# Mutating a minibinder against DsbA

The target was the bacterial disulfide bond formation protein DsbA.

Target sequence: MEPIQISYFSDVLCVWAYIAQIRLDELTTVFQNQVAIEYHFVPVFGNAREKLESRWREKGGLKGYSNHVLEAVQKFDHIAVDPDIWTGVTPPSSTSCHLFLYSIQLLETKGVIPKSEKIFEKAVWSCREAFFTKLANISDRAVQFALAEELGLPIAALEQQIDSGEAYALLSKDLELVKEHAVTVSPTLIFNEGRQRLNGNVGYRVIEANIRELLHNPPEEQSWC

Starting binder sequence: MLTKKELIEIFAQFGVIAEFEDGRVTLSFVDEDGEPIDPFDMSEDEAVFLISMANAARNRKDD

Folding the sequences together gives this model.
């Protein structure tokens, strides 16, 4: 029986995806080969300055959004956020960091780095942690490569994935998937052929219950239609 | 048996927007502007029950 397929869409600058990452890690621990997670990026902070200057203008702009993030994290003990989040550093676009993370996915797919060590997931976490706890500008290539160096990753090979255009091809593929599936929220989980979809701040128990339901009731061909 | 309308109302009590269309179910933990919210916690039993009911309901035509 094939594993439950989960398409996970997130933005690296999104606090809700930062809160949620431990839930994805737990799913892989609990379900092991019964689930297969495909990681995708939806750039809801693709133009972060415009988003915060226009859509949040009447809610206090950059400072208002910073306070929103700080309020959102108060009840979650597993993460830390610097009190100057967003105001102390304002990355202009999440897509720069996503290109860096796509380059890691490419090296895993090509066998340059082993998938078994979960390097991609560790790199995503390192990027989120650097932004949220240390106010690092993760849109900056030098910051990204410093994180890769800490993880023991081959910098020249990563840079080649970006400079050759291959990382941009993955960006384009995800933008097509985002459009095809109308993904507008980070994070979003889409299961199997799309029969179930969970958007936003979804608690672990809801995700687990949905997986257990799918394992007991295998996909039907017509559920997508 | 809970109807799709009843399930939508029950999910709303947990801060969840439930949508049923073409044999699919979407559960959204967001506000009316599409911004993620802090949902009410579901217990394990509540999650199991509601997810099972939503999956059963997604294929019915008469709701």
């Amino acid at each position: 029986m094939e594993p439950i397929q989960i398409s996970y869409f997130s933005d690296v600058l999104c606090v809700w995806a930062y809160i949620a990452q431990i839930r994805l890690d737990e799913l892989t621990t609990v379900f092991q080969n019964q689930v297969a997670i495909e990681y995708h990026f939806v750039p809801v902070f693709g133009n972060a300055r415009e988003k915060l200057e226009s859509r949040w203008r009447e809610k206090g702009g950059l400072k208002g959004y910073s306070n929103h993030v700080l309020e959102a994290v108060q009840k979650f003990d597993h993460i830390a956020v610097d009190p100057d989040i967003w105001t102390g550093v304002t990355p202009p676009s999440s897509t720069s960091c996503h290109l860096f993370l796509y380059s890691i996915q490419l090296l895993e797919t090509k066998g340059v780095i082993p998938k078994s060590e979960k390097i991609f997931e560790k790199a995503v976490w390192s990027c989120r942690e650097a932004f949220f706890t240390k106010l690092a500008n993760i849109s900056d290539r030098a910051v990204q490569f410093a994180l890769a160096e800490e993880l023991g990753l081959p910098i020249a090979a990563l840079e080649q994935q970006i400079d050759s255009g291959e990382a941009y091809a993955l960006l384009s593929k995800d933008l097509e998937l985002v459009k095809e599936h109308a993904v507008t929220v980070s994070p979003t989980l889409i299961f199997n052929e799309g029969r179930q979809r969970l958007n936003g701040n979804v608690g672990y128990r809801v995700i687990e219950a949905n997986i257990r339901e799918l394992l007991h009731n295998p996909p039907e061909e017509q559920s997508w239609c | 048996m809970l109807t799709k309308k009843e399930l939508i109302e029950i999910f709303a009590q947990f801060g969840v927007i439930a949508e049923f269309e073409d044999g699919r179910v979407t559960l959204s933990f967001v506000d009316e502007d599409g911004e993620p919210i802090d949902p009410f916690d579901m217990s394990e039993d509540e999650a199991v029950f509601l997810i099972s009911m939503a999956n059963a309901a997604r294929n019915r035509k008469d709701d």

All structures and binding effects described here were predicted by computation, not measured in a laboratory.

## The binder's second helix

The first mutation was E44D, and the predicted call for binding was flat. In the binder's second helix, E44 lay against target R205 and formed a salt bridge with it. The shorter aspartate kept both interactions, which suggested that the exact reach of the acid mattered little. The starting design remained the parent, the design on which the next mutant was built.

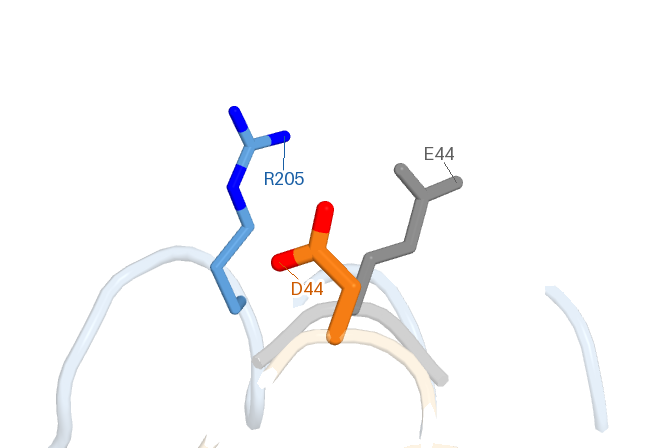
E44D is shown beside target R205, with the old side chain in gray, the new one in orange and the target in blue. Throughout, dashed lines are the polar contacts of just the one model drawn; the text goes by what most predictions agree on, which may be fewer bonds.

For R58D, the computed consequence was that binding worsened. Binder R58, farther along the helix, rested against target R195 despite their like charges. Aspartate turned that pairing into a salt bridge but gave up the packing. The long arginine side chain may have offered a fit worth more than the charge match, and the parent kept it.

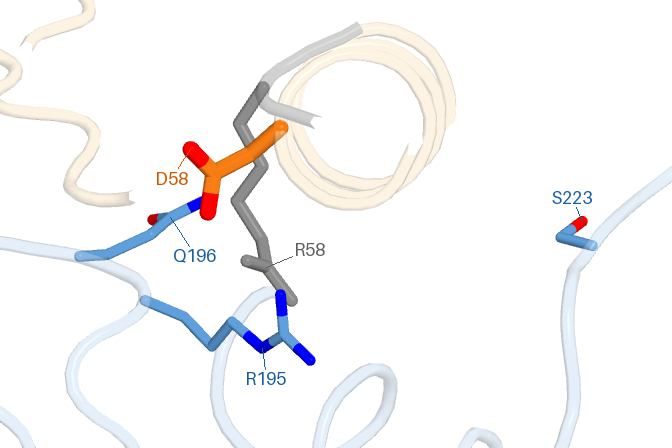
R58D is shown with target R195, Q196 and S223.

With N55S, the binder was predicted to hold the target about as tightly as before. N55, in the same helix, hydrogen-bonded to target Q196 and touched target E213. Serine stayed against E213 and hydrogen-bonded to it instead of Q196, so one polar contact plausibly compensated for the other. The mutation was not carried forward.

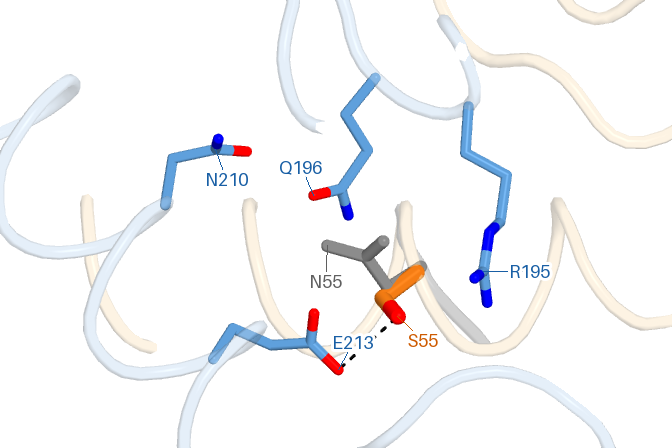
N55S is shown among target R195, Q196, N210 and E213.

## The binder's loops

Mutant D38L had greatly diminished predicted binding. D38, in the long loop between the binder's second strand and second helix, sat against target K75 and formed a salt bridge with it. The leucine mutant could not be placed reliably on the target, so its contacts were unknown. Losing the charge that paired with the lysine was a reasonable explanation, and D38 stayed.

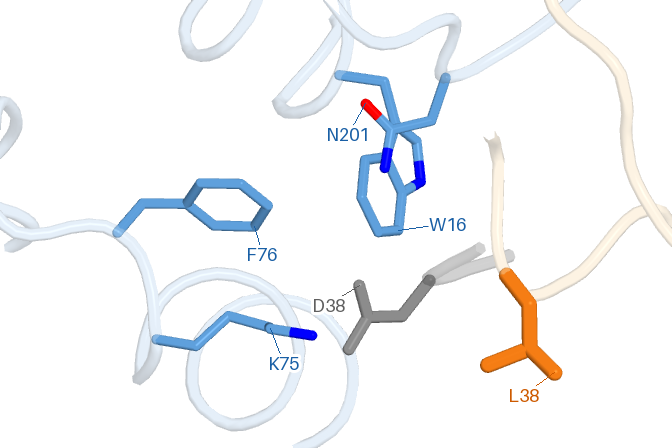
D38L is laid onto the parent's pose, near target W16, K75, F76 and N201.

When it came to D22V, modelled binding stayed about where it was. Neither aspartate nor valine at this loop position made a lasting contact with the target. Elsewhere, binder A47 came to rest against target V206, without evident benefit. The parent was unchanged.

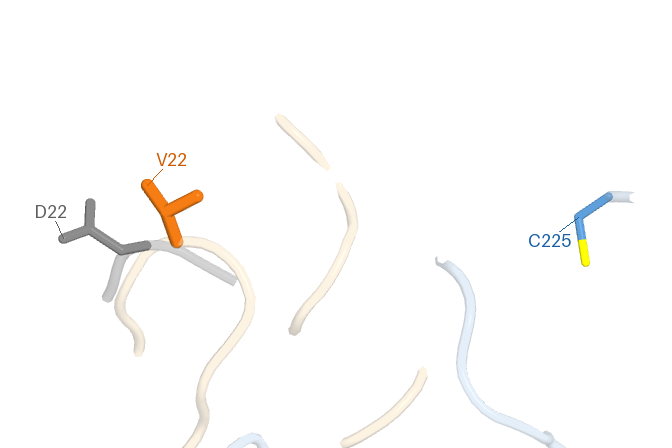
D22V is shown with target C225.

With P36F in place, predicted binding was far weaker than for the parent. P36, in the long loop, nestled against target W16 and G200. Phenylalanine kept those partners and also reached target V185, but binder D33 lost its salt bridge to target K59. Proline restricts the backbone, and exchanging it for a bulky aromatic residue probably disturbed the loop's shape. The mutant was dropped.

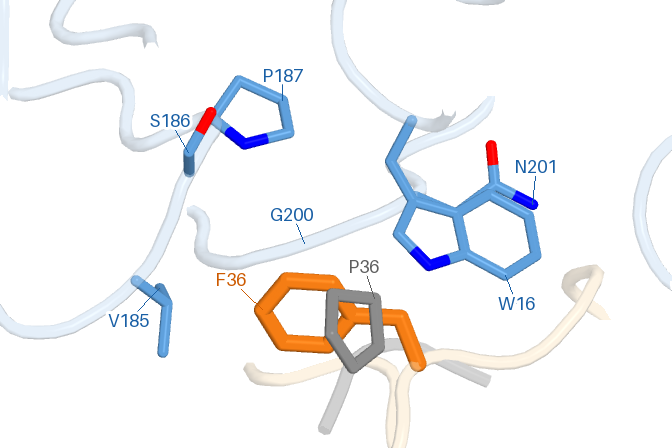
P36F is shown with nearby target residues, including W16, V185 and G200.

## Facing target R205 and V206

The predicted call for E44K was that binding went up. The reversal of charge in the second helix removed the salt bridge to target R205, which the lysine only grazed, while binder A47 gained contact with target V206. The salt bridge was apparently dispensable. The A47 contact had also appeared with D22V and brought no gain there, so the contacts did not fully explain the improvement. This mutant became the parent.

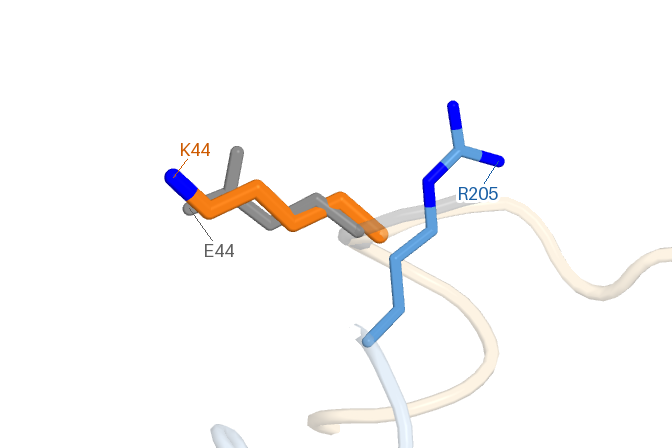
E44K is shown next to target R205.

The consequence of M42A, made on that new parent, was worse computed binding. This loop residue hydrogen-bonded to target R205 through its backbone, and alanine did the same. Binder F40 even gained contact with target V206, and binder S52 a hydrogen bond to target E213, so the contact changes left the loss unexplained. Methionine had lain against V206 in the starting design, hinting that its nonpolar bulk was useful here. M42 was retained.

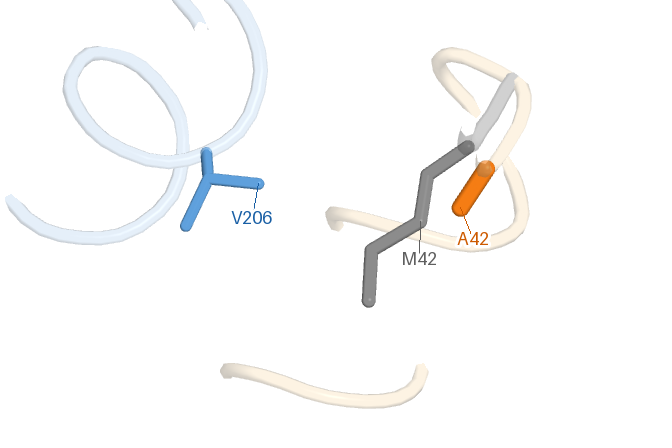
M42A is shown next to target V206.

## Charged contacts of the long loop and second helix

With E35L, the binder was expected to bind much less tightly. E35, in the long loop, formed a salt bridge with target R55, whereas leucine leaned on target W56 instead. The new hydrophobic contact seemed a poor substitute for the charge pair, echoing the result of replacing binder D38 with leucine. The parent kept E35.

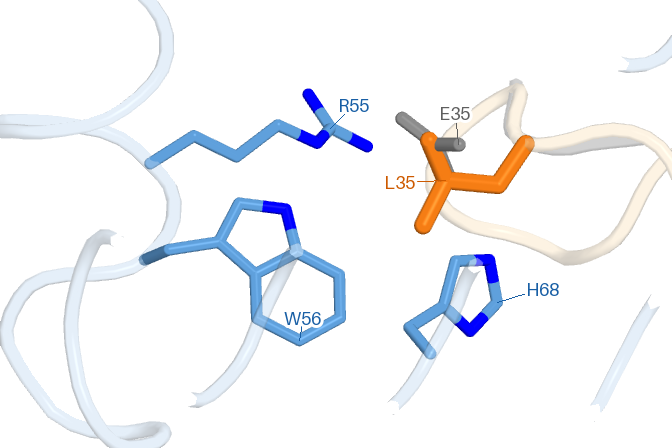
E35L is shown with target R55, W56 and H68.

Mutant N59R showed enhanced binding in the prediction. N59, in the second helix, had no consistent partner on the target. Arginine formed a salt bridge with target E213 and lay against target N217. Its length and positive charge probably let it engage an acid that asparagine could not reach. N59R joined E44K in the parent.

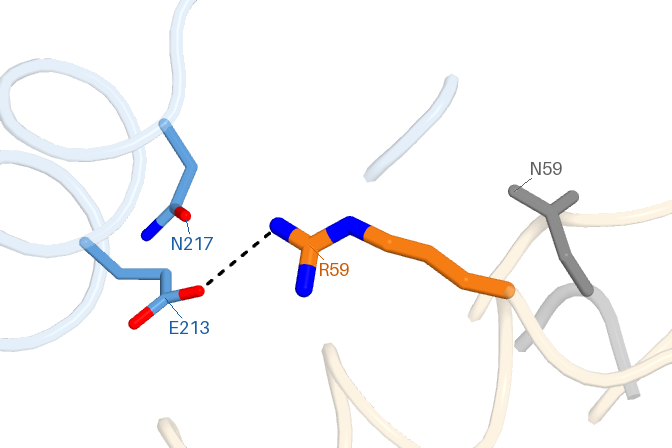
N59R is shown with target E213 and N217.

As for R58W, predicted binding got much worse. Tryptophan removed the like-charge pairing with target R195 and still lay against that residue. However, binder R24 shifted from target R195 to R197, and binder R59 lost contact with target N217. The broad, rigid ring may have unsettled its surroundings. Together with R58D, this suggested that a long, flexible side chain mattered more here than relief from repulsion. R58 stayed.

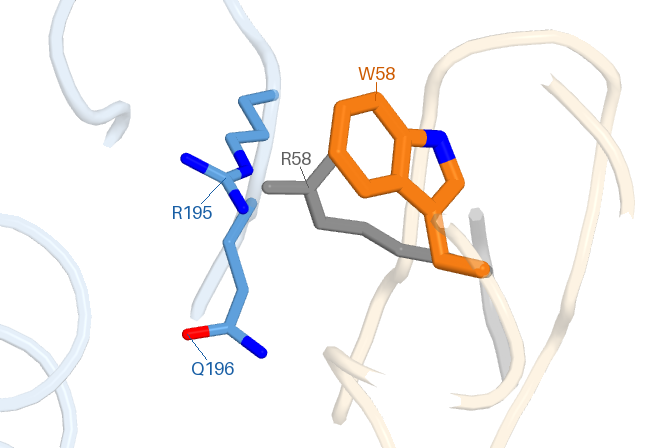
R58W is shown beside target R195 and Q196.

## Nonpolar contacts with target V206 and A209

With F29Y in place, modelled binding was weaker than for the parent. F29 belonged to the binder's second strand, which paired with a target strand through backbone hydrogen bonds. Its backbone bonded to target N199, and it packed against target N201, V202 and V206. Tyrosine kept all but the V206 contact, while binder P39 gained contact with N201. The added hydroxyl may have suited the valine surface poorly and shifted the ring. The mutation was discarded.

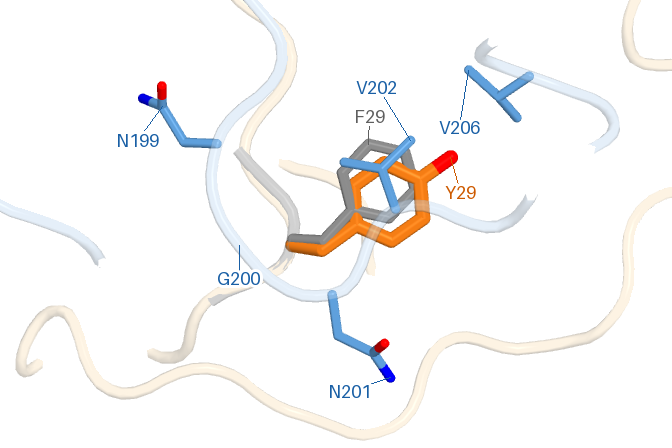
F29Y is shown with target N199, G200, N201, V202 and V206.

For V48L, the computed call was that binding went down. V48, in the second helix, only brushed target A209, and the longer leucine made fuller contact with it. That added contact did not account for the decline, although a larger side chain might have crowded the helix against the target. The parent kept valine.

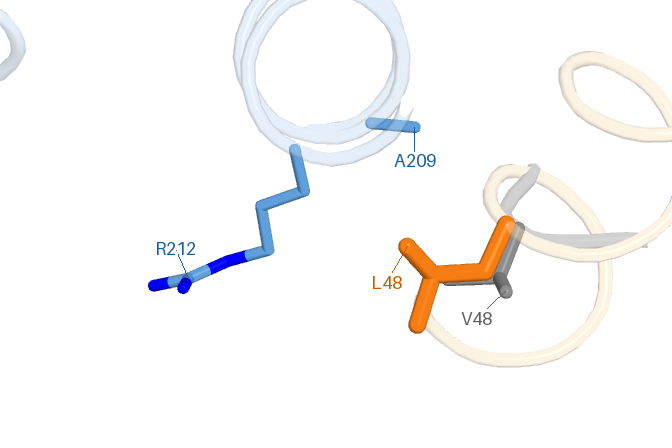
V48L is shown near target A209 and R212.

In the case of F29L, predicted binding worsened sharply. Leucine preserved the strand's backbone bond to target N199 and the contacts with target N201 and V202, but, like tyrosine, lost target V206. Hydrophobic character alone was apparently insufficient. Both mutants pointed to a site that suited the reach and flat, nonpolar ring of phenylalanine, which was retained.

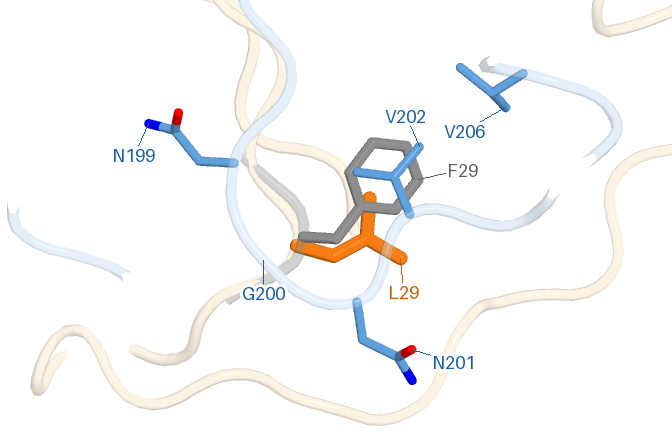
F29L is shown with target N199 through V202, along with V206.

## The strand and loop around target G200 and N201

With I37H, the binder was predicted to grip the target more tightly. Both residues at this position in the long loop made a backbone hydrogen bond to target N201, and no new contact explained the gain. Histidine may have favored a useful loop conformation or tolerated solvent better than isoleucine. The parent now carried E44K, N59R and I37H.

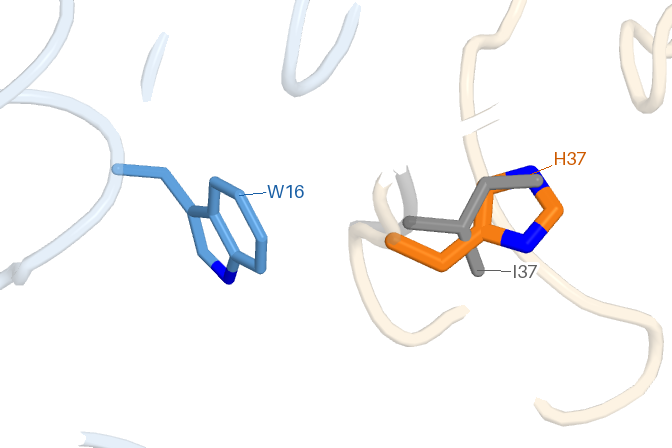
I37H is shown near target W16.

Mutant V30N had diminished computed binding. V30, in the second strand, sat against target V185. Asparagine made only glancing contact with target V185, N199 and G200, although binder F29 gained a backbone hydrogen bond to target N201. The nonpolar fit between the valines was probably worth more than that bond, and V30 stayed.

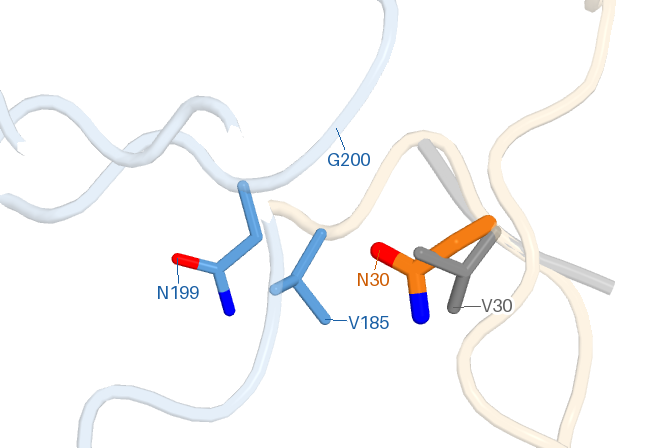
V30N is shown with target V185, N199 and G200.

With P36Y in place, binding was predicted to be far weaker than for the parent. Proline packed against target W16 and G200 and, in this parent, made a backbone hydrogen bond to W16. Tyrosine merely skimmed target W16 and N201. Binder F40 gained contact with target F76, but binder V30, E35 and H37 lost their respective interactions with target V185, R55 and N201. As with P36F, a large ring in place of proline seemed to disrupt the surrounding loop. The mutant was rejected.

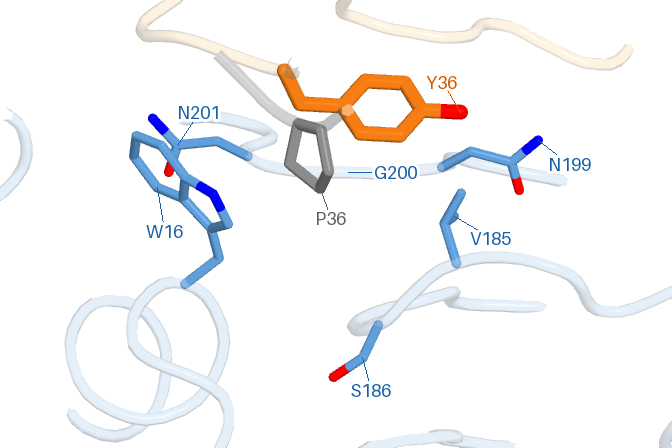
P36Y is shown with nearby target residues, including W16, V185, G200 and N201.

## The interface as a whole

The best design combined I37H, E44K and N59R. Its predicted binding was far better than that of the starting design, and its interface was modelled with confidence.

Final binder sequence: MLTKKELIEIFAQFGVIAEFEDGRVTLSFVDEDGEPHDPFDMSKDEAVFLISMANAARRRKDD

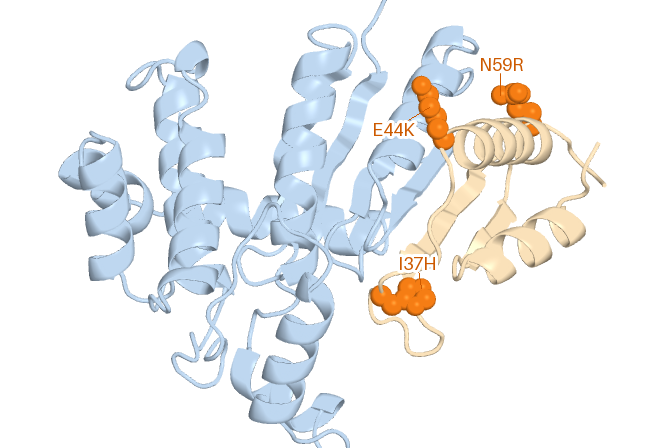
The final complex is shown with the target in pale blue, the binder in pale orange and the side chains changed by I37H, E44K and N59R as orange spheres.

The predictions favored a binder whose second strand paired with target R195, R197 and N199 through the backbones of V25, L27 and F29. On that strand, they preferred phenylalanine at position 29, against target V202 and V206, and nonpolar valine at 30, against target V185. In the long loop, they favored proline at 36 beside target W16, and acids at 35 and 38 for target R55 and K75. Histidine at 37 and methionine at 42 were also preferred, for less clear reasons.

In the second helix, binder A47 and I51 supplied nonpolar contact around target V206, while position 55 accepted either asparagine or serine for hydrogen bonding. The predictions favored arginine at 59 to reach target E213, and lysine over an acid at 44. They also favored keeping arginine at 58, although it had no steady target contact in the final model.

The changes to avoid, by these predictions, were aromatic rings at binder position 36, leucine in place of E35 or D38, tyrosine or leucine at 29, asparagine at 30, alanine at 42, leucine at 48, and aspartate or tryptophan at 58. Several of these added a contact and still lowered predicted binding, so a new interaction had to be weighed against whatever it displaced.